Scientist: The starting design is a nanobody against a DUF1659 domain-containing protein from Eubacteriales.

The target sequence, possibly one domain of that protein, is: MPVVASAKDTVMVVTYQIGLTAQGSPKLSQHSFPNVKSTSSDQDVYDVAAALYGLQDYPLISVRRDNRVDLTQ

The starting binder is: QWQLVESGGGLVQAGGSLRLSCTASGFTVSSNPMGWYRQTAGNEREWVAWILTDGWTLYADSVKGRFTISRDNAKNTVYLQMNSLKPEDTAVYYCAALLKGEGEPSASLYWGQGTPVTVSS

How does it sit on the target?

Colleague: It has no reliable placement. All structures and outcomes here are computed, so they are plausible predictions that no measurement has confirmed. Residues are numbered sequentially along each chain, without an antibody scheme. Every edit is to the binder, and each candidate is compared with the reference, the best design so far.

Scientist: What does D54N do, in CDR2?

Colleague: The aspartate has no assignable partners, and replacing it ranks worse. Asparagine keeps the shape and removes the charge, but the binder remains unplaced, so contacts cannot explain the loss.

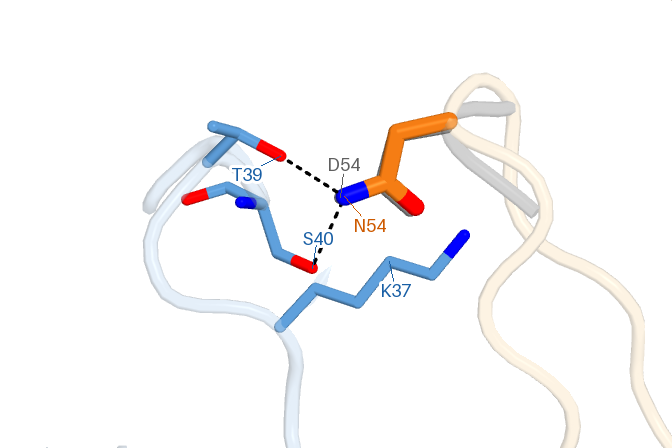
D54N near target K37, T39 and S40, with the old side chain gray, the new one orange and target residues blue. Throughout, dashed lines are the polar contacts of just the one model drawn; the description keeps to bonds found in a majority of the models.

Scientist: What if D54N comes with L58F, also in CDR2?

Colleague: Neither original residue has known contacts. The pair is predicted to impair binding. The pose is still uncertain, and the effect of the aromatic ring cannot be separated from that of the lost charge.

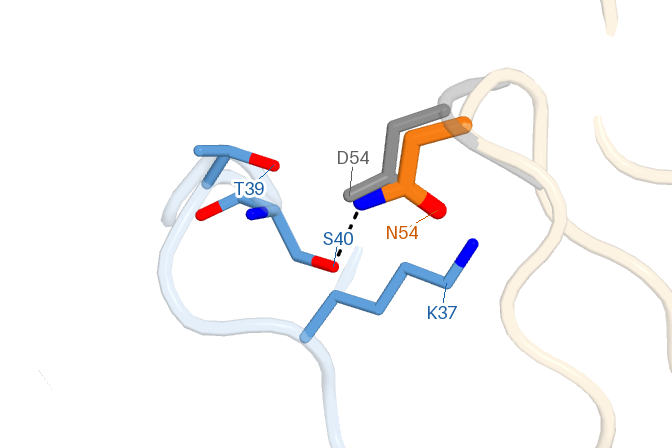
The D54N edit of this pair, beside target K37, T39 and S40.

Scientist: And L52Y, in the same loop?

Colleague: What the binder's leucine touches is unknown. Tyrosine ranks worse, so the start remains the reference. It adds a ring and a hydroxyl, with no dependable pose to show how they fit.

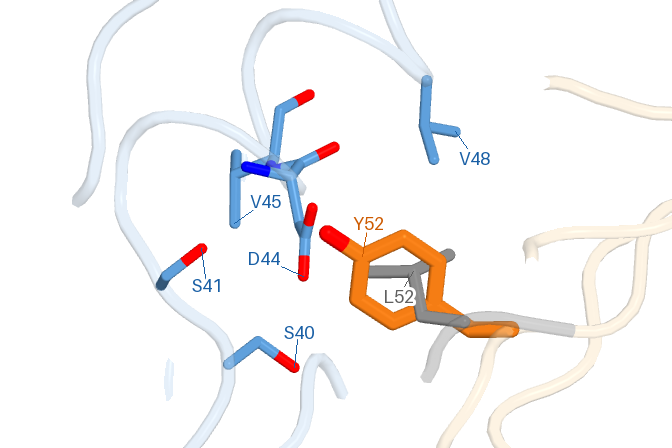
L52Y with target S40, S41, D44, V45 and V48.

Scientist: How does A107W fare, over in CDR3?

Colleague: The alanine has no established partner, and the edit is predicted to weaken binding. Tryptophan may be too bulky here, though the binder's position is too uncertain to tell.

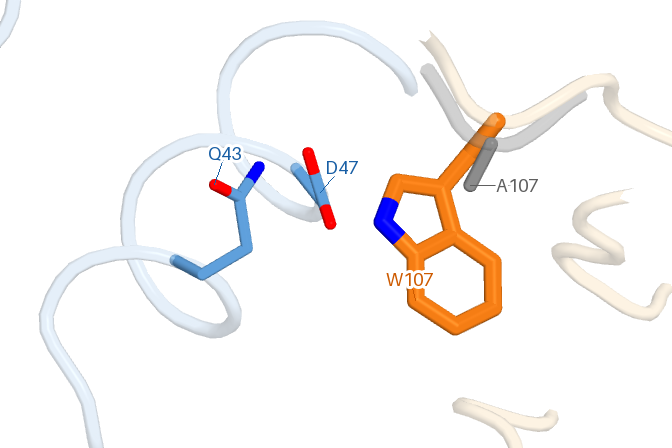
A107W near target Q43 and D47.

Scientist: What about L52F and L58I together?

Colleague: Neither leucine has definable contacts. This candidate ranks better and becomes the reference, now with a credible pose. Binder F52 rests against target D44, V45 and V48 on a helix, while binder I58 meets target F33 and L52. Both probably help cover a largely hydrophobic surface, though this comparison cannot divide the credit. The earlier tyrosine at binder position 52 may have put its hydroxyl somewhere unsuitable.

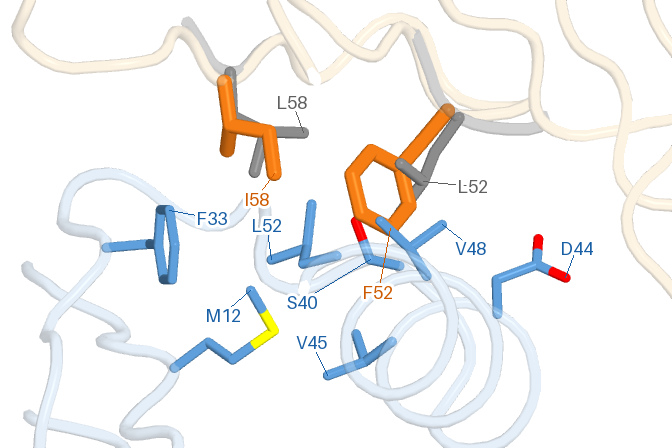
L52F and L58I among target M12, F33, S40, D44, V45, V48 and L52.

Scientist: From that reference, what does D54Y do?

Colleague: Binder D54 lies against target K37, T39 and S40, hydrogen bonding to T39 and S40 and, through its backbone, to K37. Tyrosine ranks far worse, and the defined pose is lost. A large ring probably cannot reproduce the short aspartate's polar fit to this loop.

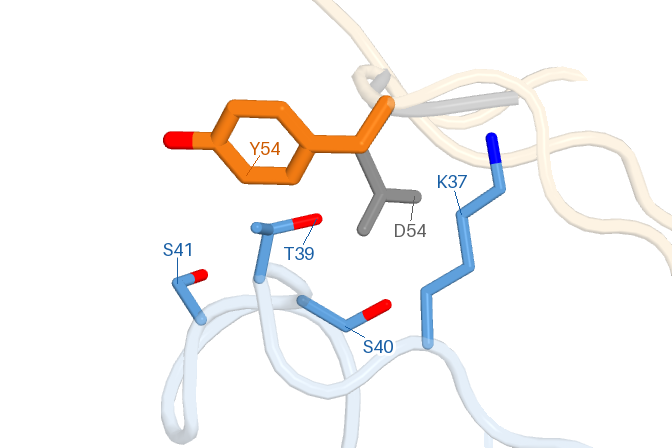
D54Y laid onto the reference pose, with target K37, T39, S40 and S41.

Scientist: And F52R with T53R?

Colleague: Binder F52 covers target D44, V45 and V48, and binder T53 hydrogen bonds to that D44. The pair is predicted to impair binding severely, leaving no trustworthy placement. Despite the nearby acid, long charged side chains may fit poorly beside the valines. Either edit could be responsible.

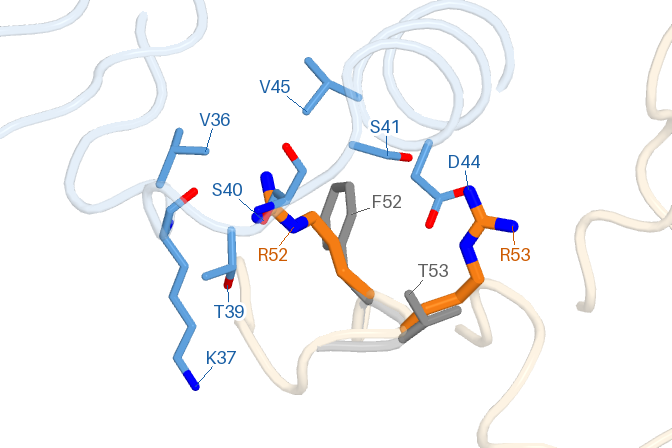
F52R and T53R laid onto the reference pose, with target V36, K37, T39, S40, S41, D44 and V45.

Scientist: What happens with K100R, in CDR3?

Colleague: The lysine makes no lasting contact with the target. Arginine is predicted to strengthen binding and is carried forward. It lies against target Q43 and forms a salt bridge with target D47. Since the charge is unchanged, the gain probably comes from the reach and broad hydrogen-bonding tip of arginine.

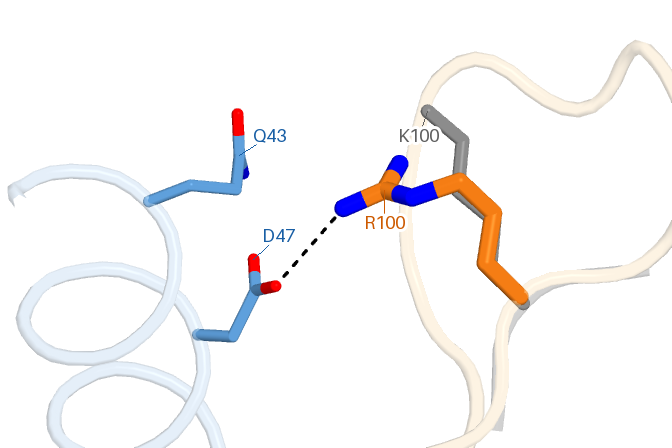
K100R beside target Q43 and D47.

Scientist: What about I58L, restoring the original residue?

Colleague: The isoleucine touches target F33 and L52. Leucine ranks about the same, so the reference keeps I58. Leucine has the same partners, while elsewhere binder T53 gains contact with target D44 and binder D54 and W56 lose some packing. The tie suggests that L52F drove the earlier paired gain.

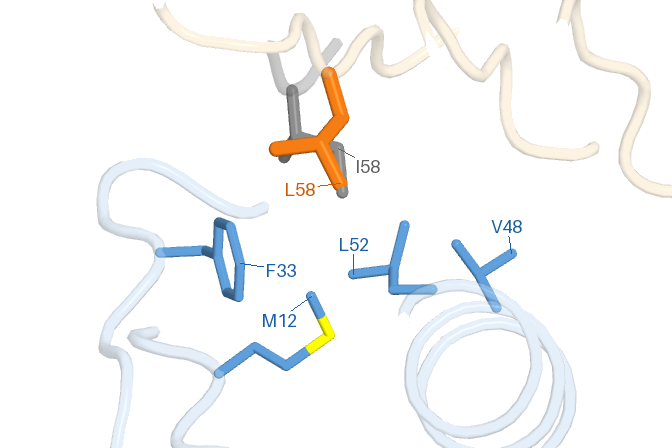
I58L with target M12, F33, V48 and L52.

Scientist: How do D54N, W56Y and L98M do together?

Colleague: Binder D54 holds the target loop at K37, T39 and S40. Its CDR2 neighbor W56 spreads over target M12, F33, N35, V36 and K37, and hydrogen bonds to the backbone of P34 and N35. Binder L98, in CDR3, meets target D47, V48 and A51.

The candidate ranks worse. The asparagine retains only target S40, the tyrosine loses target M12 and F33, and the methionine loses target V48. Thinner contact at the edited sites plausibly outweighs gains by binder W50 and T53, but no single edit can be blamed.

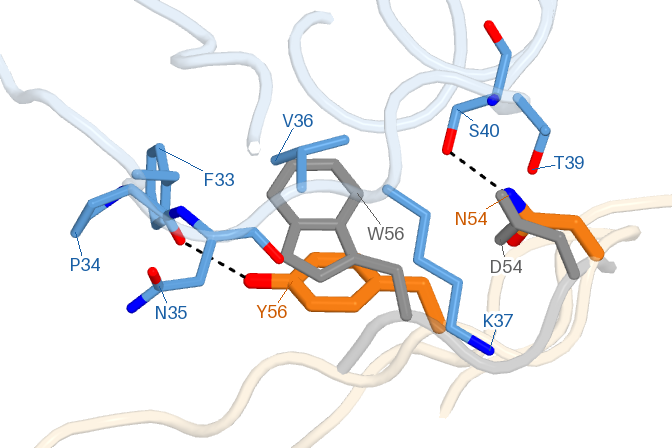
W56Y and D54N with target F33, P34, N35, V36, K37, T39 and S40.

Scientist: And G55E, in CDR2?

Colleague: The glycine only grazes target K37. Predicted binding is essentially unchanged, and glycine stays. Glutamate also just brushes that lysine, so placing opposite charges near each other does not guarantee a salt bridge.

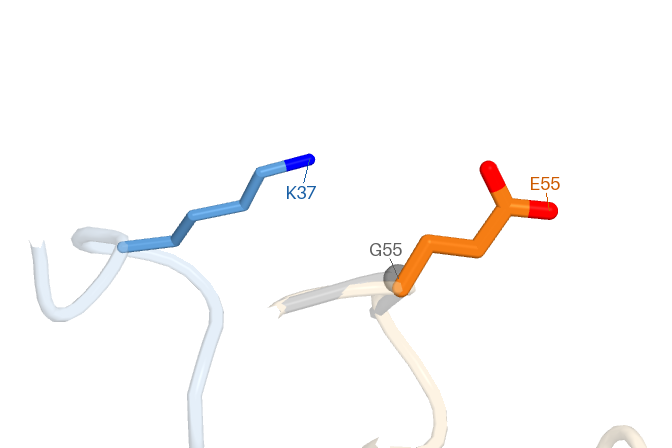
G55E near target K37.

Scientist: What does I58Y do to the contact with target F33 and L52?

Colleague: It ranks about level with the reference and is not adopted. Tyrosine keeps those partners, adds target P34 and V36, and hydrogen bonds to the P34 backbone. Binder W50 gains packing too, but binder F52 trades target V45 for V36, and binder D54 loses its backbone bond to target K37. The gains and losses may cancel.

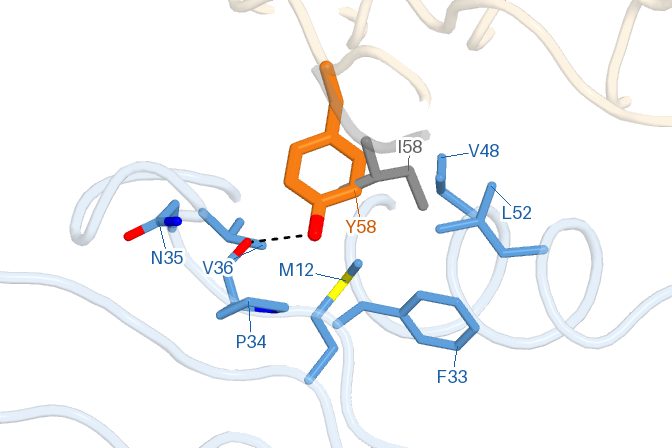
I58Y among target M12, F33, P34, N35, V36, V48 and L52.

Scientist: What about D54N with L109F?

Colleague: Binder D54 has its hydrogen bonds to the target loop, and L109, in CDR3, touches target A51. The pair is predicted to weaken binding. Phenylalanine still meets A51, while asparagine keeps some hydrogen bonds but loses packing against target T39 and the bond to the target's S40 backbone. Since D54N also ranks worse alone, it is the likelier cause, though L109F is not isolated.

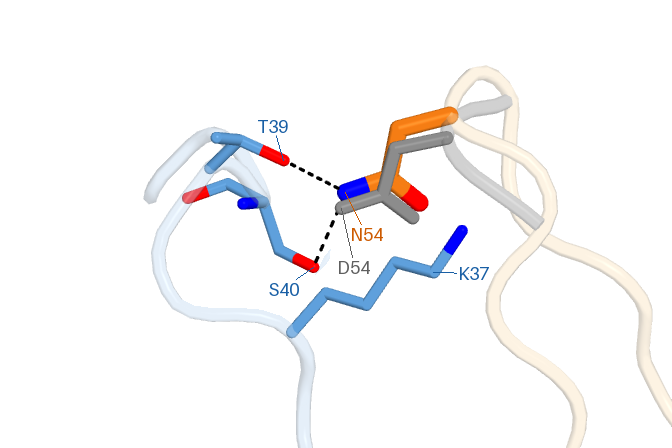
D54N beside target K37, T39 and S40.

Scientist: And I58V, where isoleucine leans on target F33 and L52?

Colleague: That ranks far worse, and the binder no longer settles into a clear position. Valine is only one carbon smaller. Since leucine and tyrosine are tolerated, the site probably requires enough length to reach the target's hydrophobic patch.

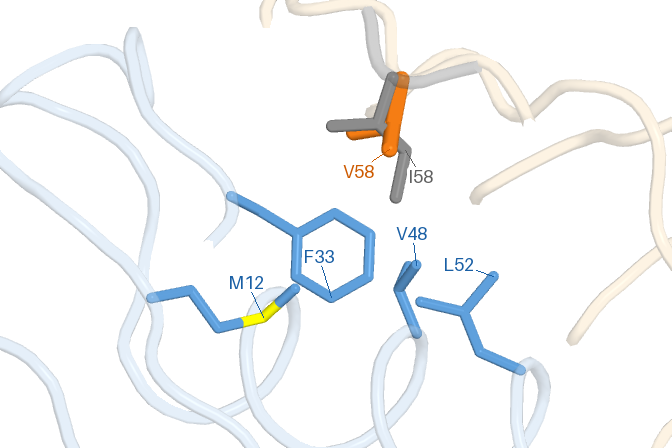
I58V with target M12, F33, V48 and L52.

Scientist: What does I58P do at that same contact?

Colleague: It is predicted to weaken binding greatly, again with no reliable pose. Proline is also short, and it constrains the backbone and removes an amide hydrogen, which could distort this stretch of the binder.

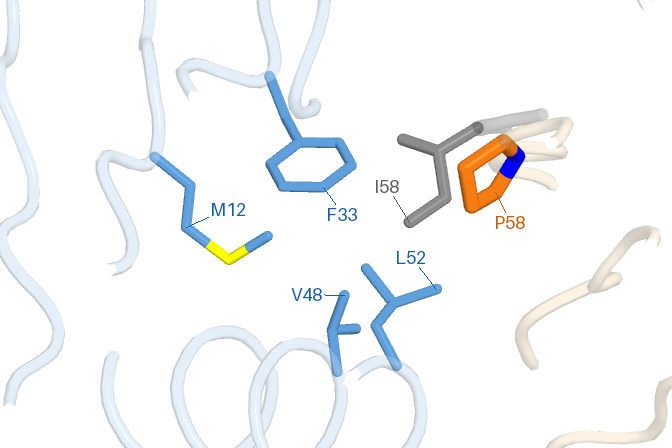
I58P with target M12, F33, V48 and L52.

Scientist: How does W56S fare?

Colleague: The tryptophan covers target M12, F33 and N35 through K37, with hydrogen bonds to the target backbone at P34 and N35. Serine is predicted to improve binding and joins the reference. It touches target V36 and hydrogen bonds to the backbone of target K37. Binder F52 now reaches target M12, and binder T53 gains packing and a backbone hydrogen bond with target D44, although binder D54 loses a bond to target S40 and binder L109 leaves target A51. The smaller residue may let CDR2 seat more closely, so a side chain with extensive contacts is not necessarily the best fit.

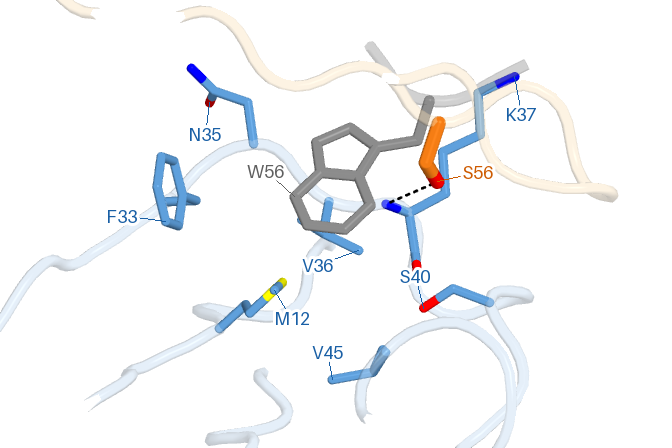
W56S among target M12, F33, N35, V36, K37, S40 and V45.

Scientist: What about T53S with I58Q?

Colleague: Binder T53 packs and hydrogen bonds against target D44, and binder I58 meets target F33 and L52. The candidate ranks far worse and cannot be placed with confidence. Glutamine brings a polar amide to a hydrophobic patch, and serine lacks threonine's methyl group. Either or both may matter.

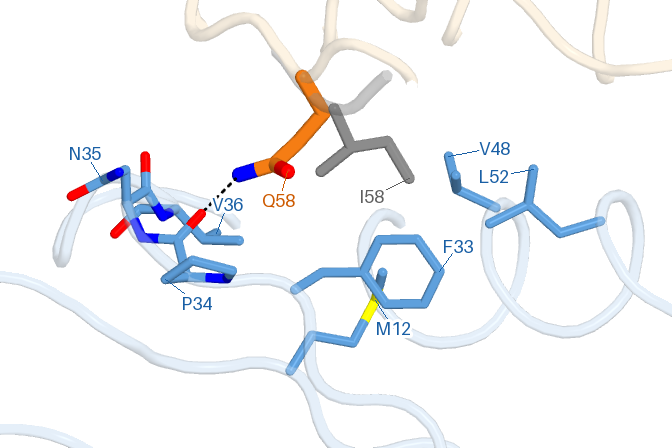
I58Q with target M12, F33, P34, N35, V36, V48 and L52.

Scientist: And T53N, G55E and L98H together?

Colleague: The threonine engages target D44, the glycine skims target K37, and the leucine lies on target D47, V48 and A51. This set is predicted to impair binding sharply. Asparagine keeps a hydrogen bond to D44 but loses the packing and backbone bond, and glutamate remains marginal. Histidine touches target D47 and bonds to its backbone, but gives up V48 and A51. Lost packing along the helix is a likely cause, despite new hydrogen bonds elsewhere, since G55E alone makes little difference.

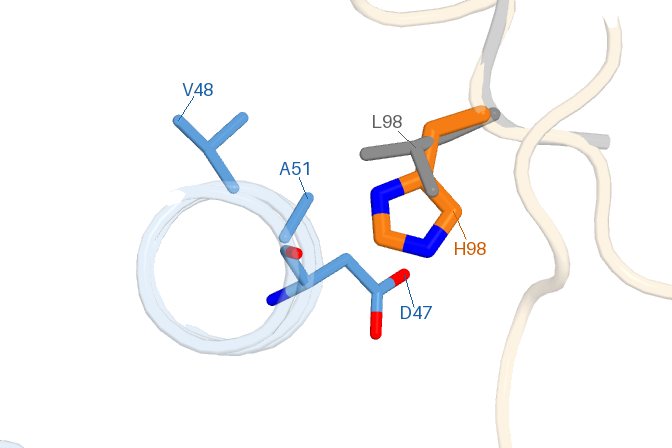
L98H beside target D47, V48 and A51.

Scientist: What do Y59F, S106T and A107P do?

Colleague: Binder Y59, in CDR2, scarcely reaches target F33. In CDR3, S106 has no consistent partner and A107 just brushes target D47. The candidate ranks better and becomes the reference. Binder F59 and T106 remain as peripheral as their predecessors, while P107 now packs against target D47. Proline may also stiffen the loop, but its contribution is not isolated.

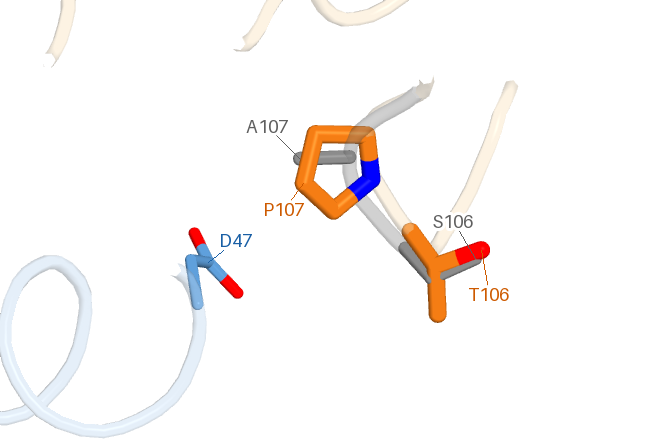
A107P and S106T near target D47.

Scientist: Which design is best overall?

Colleague: That one, which ranks far better than the start and has a confidently predicted interface. It carries L52F, W56S, L58I, Y59F, K100R, S106T and A107P.

Its sequence is: QWQLVESGGGLVQAGGSLRLSCTASGFTVSSNPMGWYRQTAGNEREWVAWIFTDGSTIFADSVKGRFTISRDNAKNTVYLQMNSLKPEDTAVYYCAALLRGEGEPTPSLYWGQGTPVTVSS

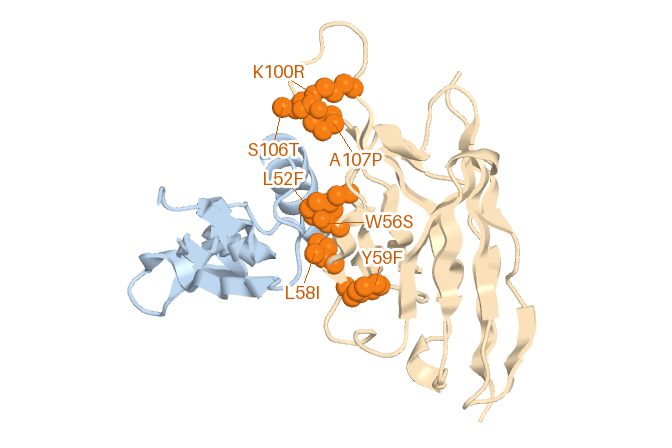
The whole final complex, with the target pale blue, the binder pale orange and side chains that differ from the start as orange spheres.

Scientist: So what does this target want from a binder?

Colleague: The predictions favor hydrophobic cover for its helical face and neighboring strands. That means phenylalanine at binder position 52, over target M12, V45 and V48, and isoleucine, leucine or tyrosine at binder position 58, against target F33 and L52. Binder L98 and P33 also meet target V48. The binder's unedited framework extends the interface, with W47 on target F33, L52 and Y53, and with its own Y37, R45 and W111 around target L55.

Around that core they favor closely fitted polar residues: binder T53 against target D44, binder D54 at target T39 and S40, a small serine at binder position 56 by the target's K37 backbone, and binder R100 pairing with target D47. Binder P107 touches that same acid, though its support comes only from a combined edit.

They argue against short side chains at binder position 58, asparagine or tyrosine at 54, tyrosine at 52 and tryptophan at 107. Less certainly, because the edits come in groups, they also disfavor replacing binder T53 or putting charged or polar side chains at the binder's hydrophobic positions 52, 58 and 98.